# Fitting a nanobody to a Spirosoma BON domain

This site on a BON domain-containing protein from Spirosoma posed a mixed chemical problem. Greasy side chains lay among acidic and basic ones, beside a strand offering backbone hydrogen bonds. A binder had to cover the grease without burying polar groups unpaired. Nothing was tested at the bench: all structures and binding effects were computed.

Target: MNSIPDEEQLKKNVEDRIREAILAIEPDAQVTVSVDMRTGKVVVEGADDDLVNRAIDSIPSSDSSDE

Starting nanobody: QVQLVESGGGLVQAGGSLRLSCAVSGRDLSRYNSGWFRQAPGKEREFVATIFRVDGSTLYADSVKGRFTISRDTAKNMVFLQMNSLKIEDTALYYCAVWGIEYSDDSPSIDDYDYWGQGTQVTVSS

Numbering is sequential along each chain, not by an antibody scheme. Binder residues are given by position, and labels such as K41 always mean target residues. A script made each candidate from the parent, the best design so far.

Candidate 1 changed E to P at position 102, Y to P at 103, P to Y at 108 and Y to L at 113. The glutamate had paired with K41 and bonded backbone to backbone with V42 and V44, while the tyrosines touched D49 and K41. The candidate was predicted to underperform the parent badly, with no reliable pose. Proline lacks a backbone NH, so it may have broken the strand pairing.

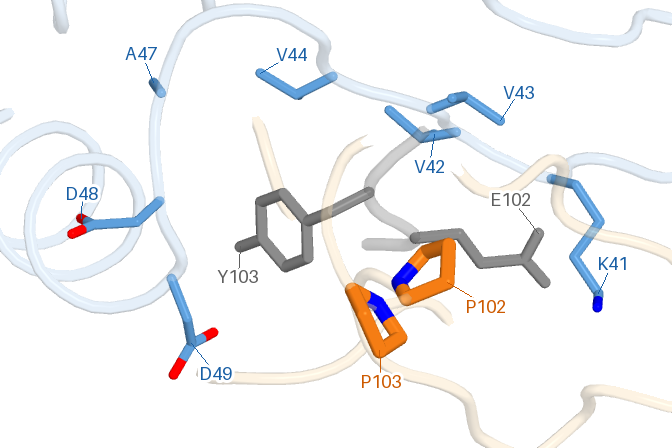
Prolines at 102 and 103, overlaid on the parent's pose near K41, V42, V44 and D49, with old side chains gray, new ones orange and target residues blue. The close-ups each come from a single predicted structure, whose polar contacts are dashed; some don't hold up in repeat predictions, and the text doesn't count them.

Candidate 2 changed T to N at position 58, G to R at 100 and Y to T at 103. The first two had grazed the target; the tyrosine lay against V44, D48, D49 and V52. Predicted affinity improved, making this the parent. In a shifted pose, threonine kept the hydrogen bond to D49 and arginine paired with D57, plausibly suiting this acidic helix.

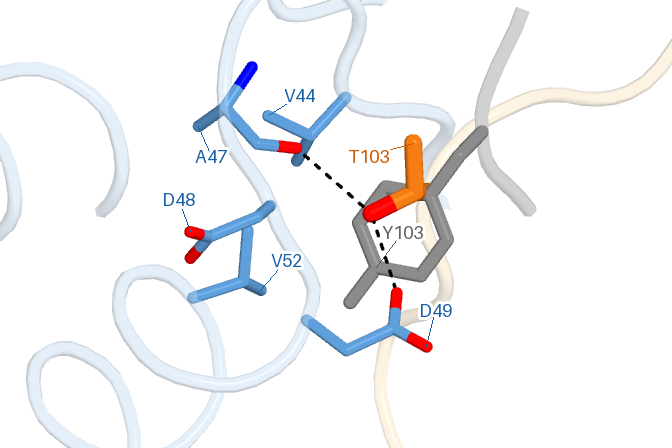
Y to T at 103, near D48, D49 and V52.

Candidate 3 changed D to T at position 28, away from the interface, and E to A at 102, which had paired with K41. It was predicted to bind more tightly and became the parent. Alanine made backbone bonds to both V42 and V44, suggesting that strand pairing mattered more than the lost salt bridge.

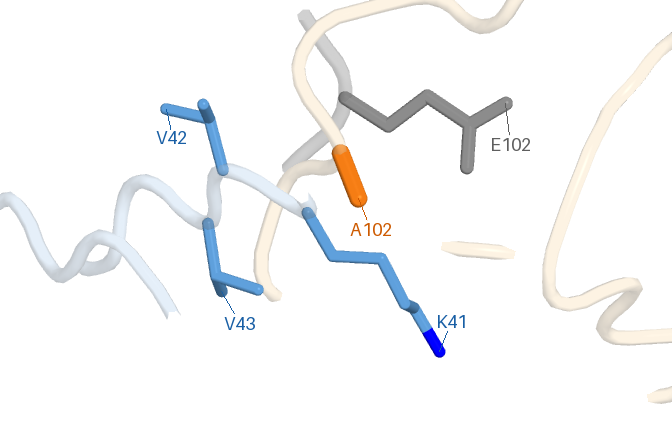
E to A at 102, near K41 and V42.

Candidate 4 changed F to L at position 52, N to T at 58, A to Y at 102 and T to Y at 103. The phenylalanine had covered L10, V14, V35, G40 and V42. Modelled binding deteriorated sharply. The pose moved, leucine reached only V14, and position 102 lost its backbone bonds, so two likely anchors weakened together.

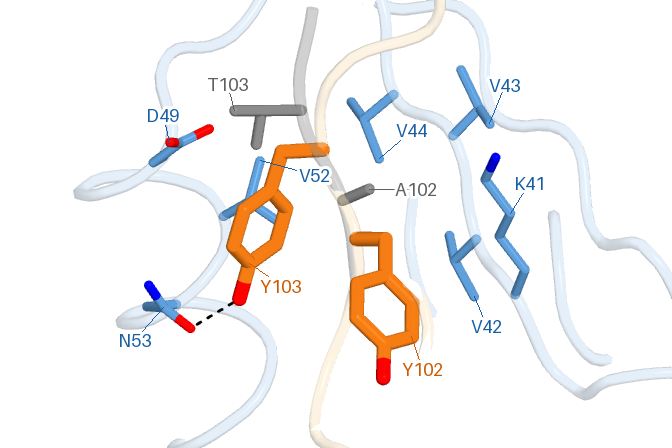
Tyrosines at 102 and 103, near K41, V44 and D49.

Candidate 5 changed L to A at position 59, S to K at 104 and Y to M at 113. These had touched M37, V44 and E45, and T39 and K41, respectively. The set was predicted to destabilize the complex greatly. No trustworthy pose emerged to show why.

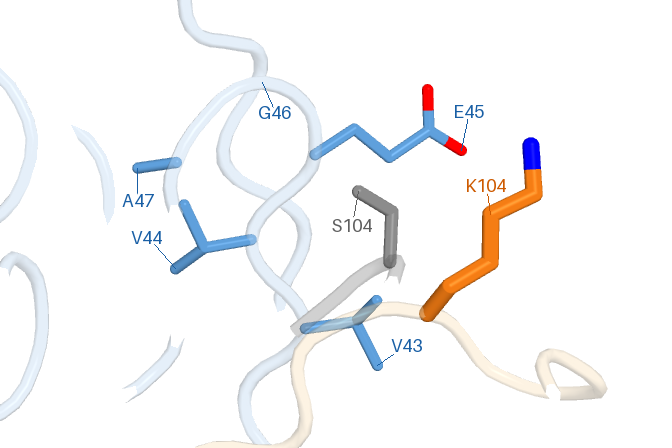
S to K at 104, near V44 and E45.

Candidate 6 changed R to Q at position 31, R to F at 53, S to D at 57 and S to D at 104. The arginines had bonded to D57 and the backbone of I56 and I59. It fell far short of the parent in predicted binding. The salt bridge became a hydrogen bond, phenylalanine lost the backbone bonds, and aspartate sat against E45, probably unfavorably.

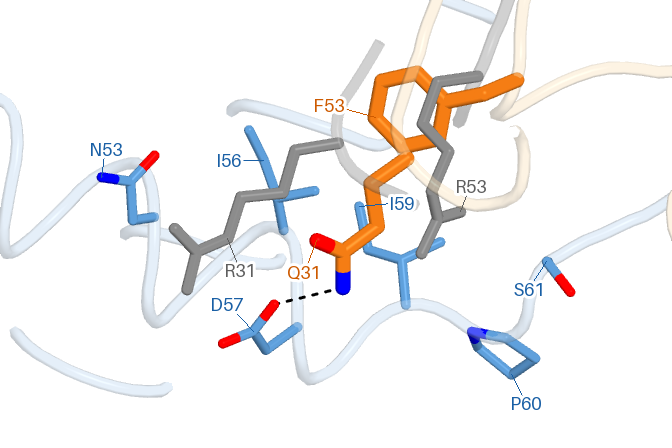
R to Q at 31 and R to F at 53, near I56, D57 and I59.

Candidate 7 changed W to Q at position 99, D to G at 105 and P to R at 108. Tryptophan had bonded to G40, aspartate lay by D48 and D49, and proline had no steady partner. Predicted affinity was severely compromised. With no dependable pose, the cause stayed unclear.

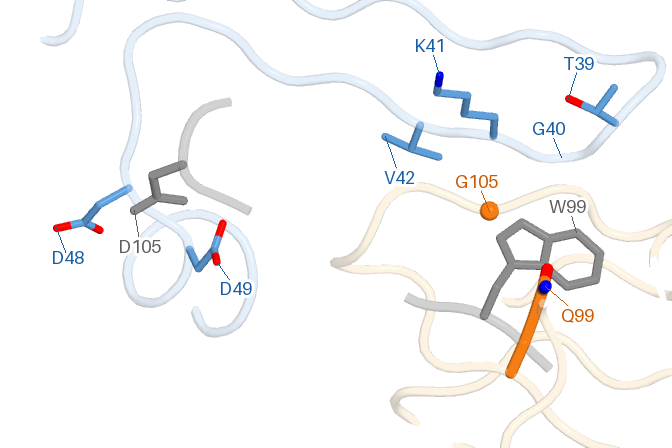
W to Q at 99 and D to G at 105, near G40 and D48.

Candidate 8 changed N to E at position 33, D to Y at 55 and S to F at 104. The first two had only brushed the target; serine bonded to V44's backbone. It was predicted to bind far less tightly. Tyrosine gained contacts with L10, N13 and V14, but these apparently could not offset losses such as the V44 bond.

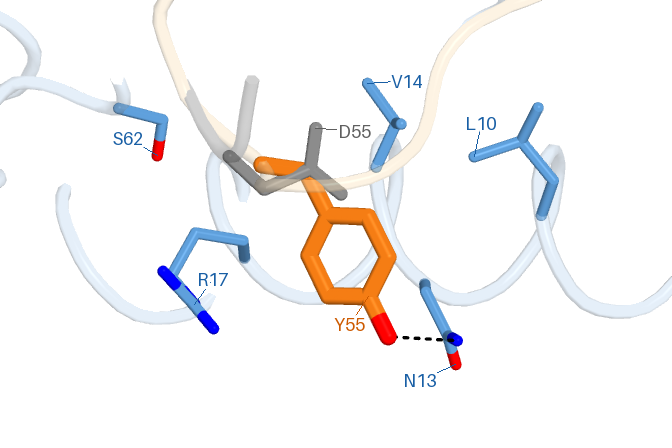
D to Y at 55, near L10, N13 and V14.

Candidate 9 changed W to Q at position 99, S to R at 104, P to R at 108 and Y to D at 113. The aromatics had touched G40, T39 and K41, and serine V44 and E45. Computed binding improved, and all four were carried forward. Arginine 104 kept the V44 bond and paired with E45, while arginine 108 paired with D49, plausibly outweighing the lost aromatic contacts. Two of these substitutions had appeared in candidate 7, so context mattered.

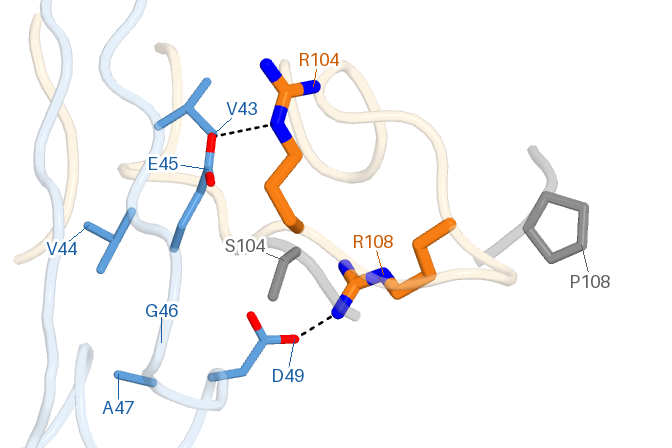
Arginines at 104 and 108, near E45 and D49.

Candidate 10 changed R to K at position 31, F to Y at 52, N to T at 58 and R to G at 100. The arginines had paired with D57 and, in this parent, D49; phenylalanine covered the greasy patch. The prediction was a much less stable complex. Both salt bridges vanished, and tyrosine bonded to G40 but lost L10 and V35; any of these could have contributed.

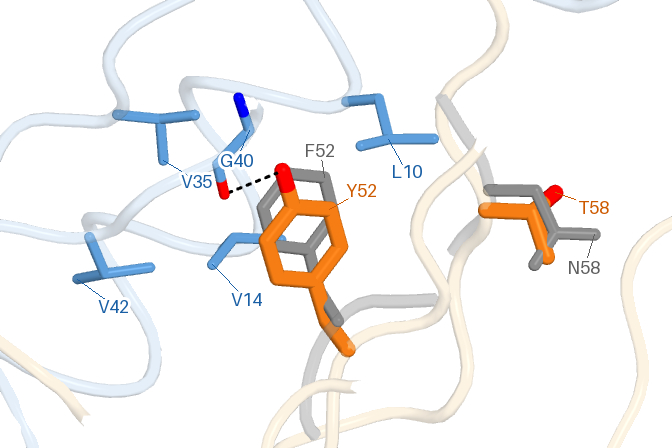
F to Y at 52 and N to T at 58, near L10, V14 and G40.

Candidate 11 changed T to D at position 28, A to Y at 102, T to Y at 103 and R to P at 108. Alanine had paired with the strand; threonine 103 and arginine held D49. It trailed the parent by far in modelled binding. Position 103 took over the strand bonds, suggesting the loop had slipped to accommodate the rings, and arginine's salt bridge was gone.

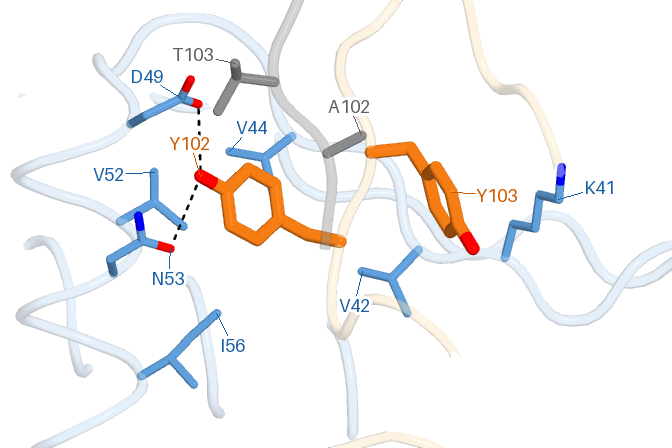
Tyrosines at 102 and 103, near V42, V44 and N53.

Candidate 12 changed T to L at position 28, S to V at 57, L to V at 59 and T to S at 103. The last three had touched L10, E7 and M37, and D48, D49 and V52, respectively. Expected affinity dropped steeply. Serine lost V52, valine 59 lost E7, and phenylalanine 52 left L10 and V42, hinting at looser packing.

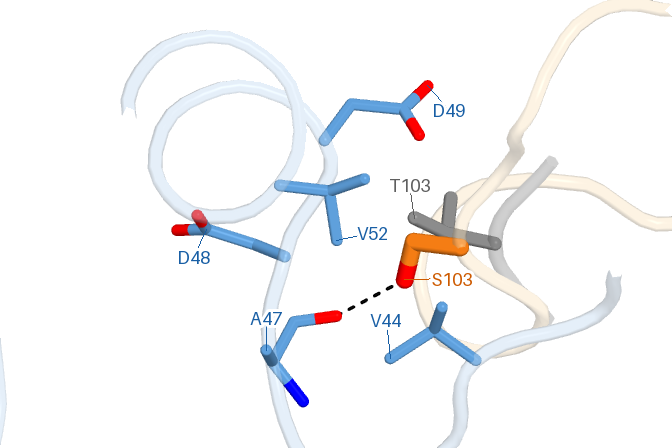
T to S at 103, near D48, D49 and V52.

Candidate 13 changed T to I at position 28, F to Q at 52, on the greasy patch, and S to V at 57, against L10. It was predicted to bind less tightly. Glutamine bonded to G40's backbone but packed only against V14, probably a poor replacement for the ring, although valine also reached V14.

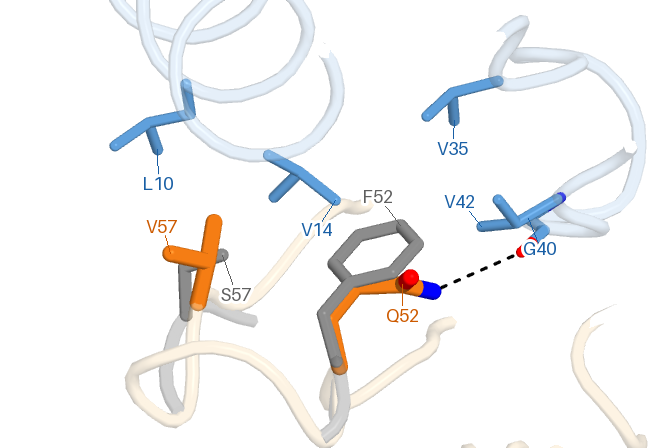
F to Q at 52 and S to V at 57, near L10, V14 and G40.

Candidate 14 changed S to M at position 30, T to L at 50, S to D at 57 and A to F at 102. These had lain near I56, G40, L10 and the strand, respectively. Predicted binding deteriorated greatly, and no pose was credible. Crowding by larger side chains was one possible cause.

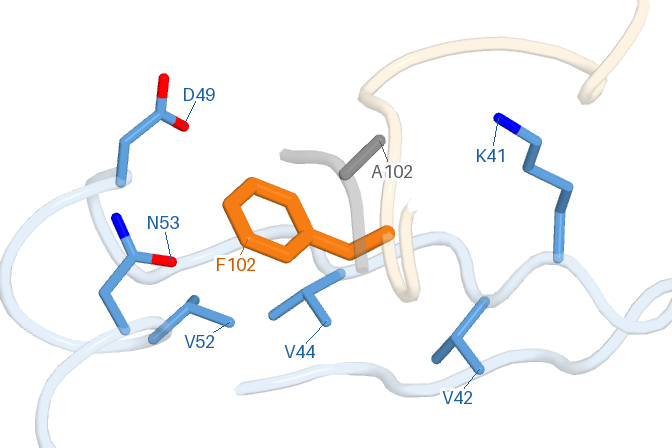
A to F at 102, near V42 and V44.

Candidate 15 changed T to L at position 28, R to P at 53, N to H at 58 and I to V at 101. Arginine had bonded to the backbone of I56 and I59; isoleucine nestled among I18, V42, V52 and I56. The set destabilized the modelled complex. Proline lost those bonds, and valine missed I18 and V52, likely underfilling the pocket.

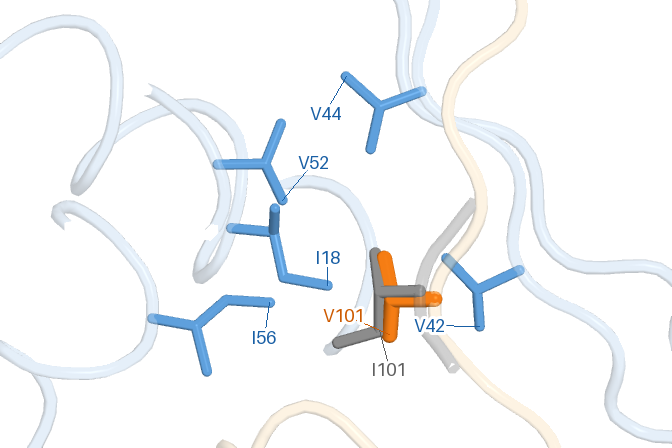
I to V at 101, near I18, V42, V52 and I56.

Candidate 16 changed T to Y at position 103, which had bonded to D49, and D to A at 114, which had paired with K41. It was predicted to underperform the parent considerably. Both interactions disappeared, and isoleucine 101 left I18 and V52, suggesting an unseated loop.

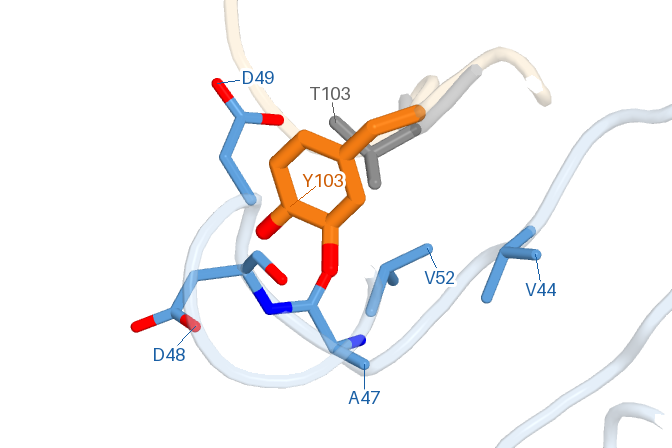
T to Y at 103, near V44 and D49.

Candidate 17 changed D to M at position 55, which had skimmed N13 and V14, and D to N at 114, K41's partner. Predicted affinity was heavily compromised. Methionine packed against N13 and V14, but the salt bridges to K41 and D49 were lost. With candidate 16, this implicated the charge at 114 without isolating it.

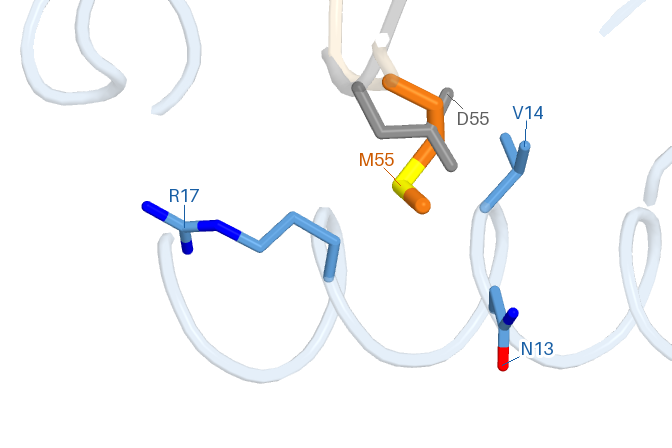
D to M at 55, near N13 and V14.

Candidate 18 changed T to K at position 28, L to Q at 59 and A to Y at 102. Leucine had rested on E7 and M37, and alanine on the strand. It was expected to bind much less tightly and found no convincing pose. A ring at 102 was again a suspect.

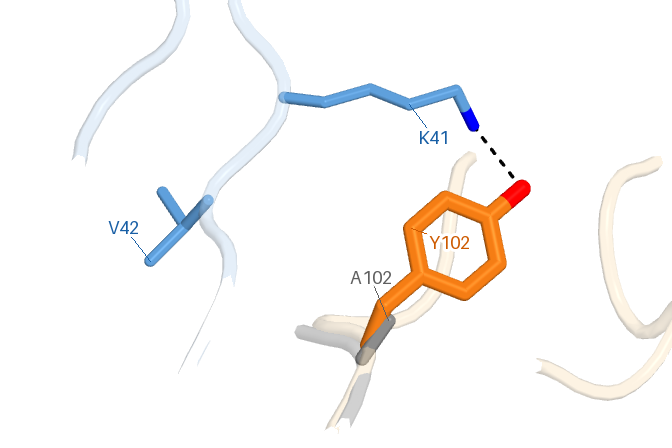
A to Y at 102, near K41 and V42.

Candidate 19 changed R to A at position 53, V to F at 54, S to R at 57 and R to N at 104. The arginines had held the I56 and I59 backbone and E45; valine touched V14, R17, I18 and I59. Computed binding worsened markedly. Phenylalanine found no new partners, while the bonds from 53 and the E45 salt bridge disappeared, probably a net loss.

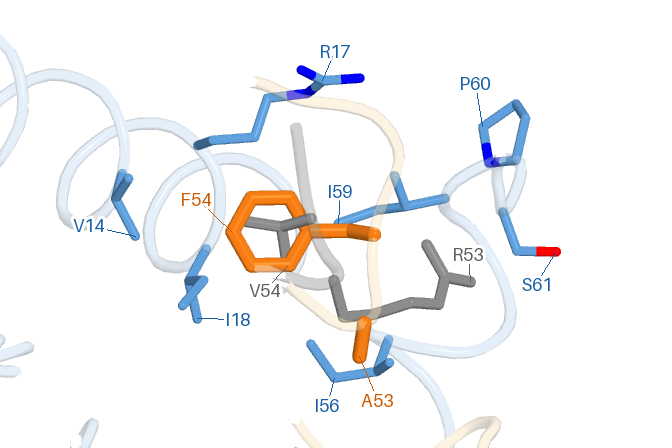
R to A at 53 and V to F at 54, near V14, I18, I56 and I59.

Candidate 9, which inherited the substitutions of candidates 2 and 3, finished best, with a confidently modelled interface and far better predicted binding than the start.

Final nanobody: QVQLVESGGGLVQAGGSLRLSCAVSGRTLSRYNSGWFRQAPGKEREFVATIFRVDGSNLYADSVKGRFTISRDTAKNMVFLQMNSLKIEDTALYYCAVQRIATRDDSRSIDDDDYWGQGTQVTVSS

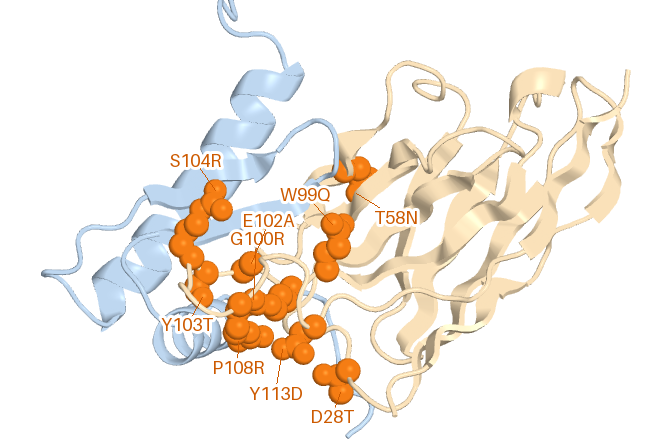
The final complex, with the target pale blue, the binder pale orange and side chains that differ from the start as orange spheres.

Because substitutions came in groups, the lessons for individual positions remain inferences. The predictions favored a hydrophobic center: phenylalanine at 52 over V14, V35 and V42, isoleucine at 101 among I18, V52 and I56, and aliphatic support at 54 and 59. They favored backbone pairing with V42 and V44 through positions 102 and 104, with small residues, alanine and threonine, at 102 and 103.

Around that center, they favored complementary charge: arginines at 31 for D57, at 100 and 108 for D49, and at 104 for E45, plus aspartate at 114 for K41. Arginine at 53 supplied hydrogen bonds to the target's backbone. The changes to avoid were prolines or rings at 102 and 103, smaller or more polar residues at 52, and trading those charged partners for extra greasy contact.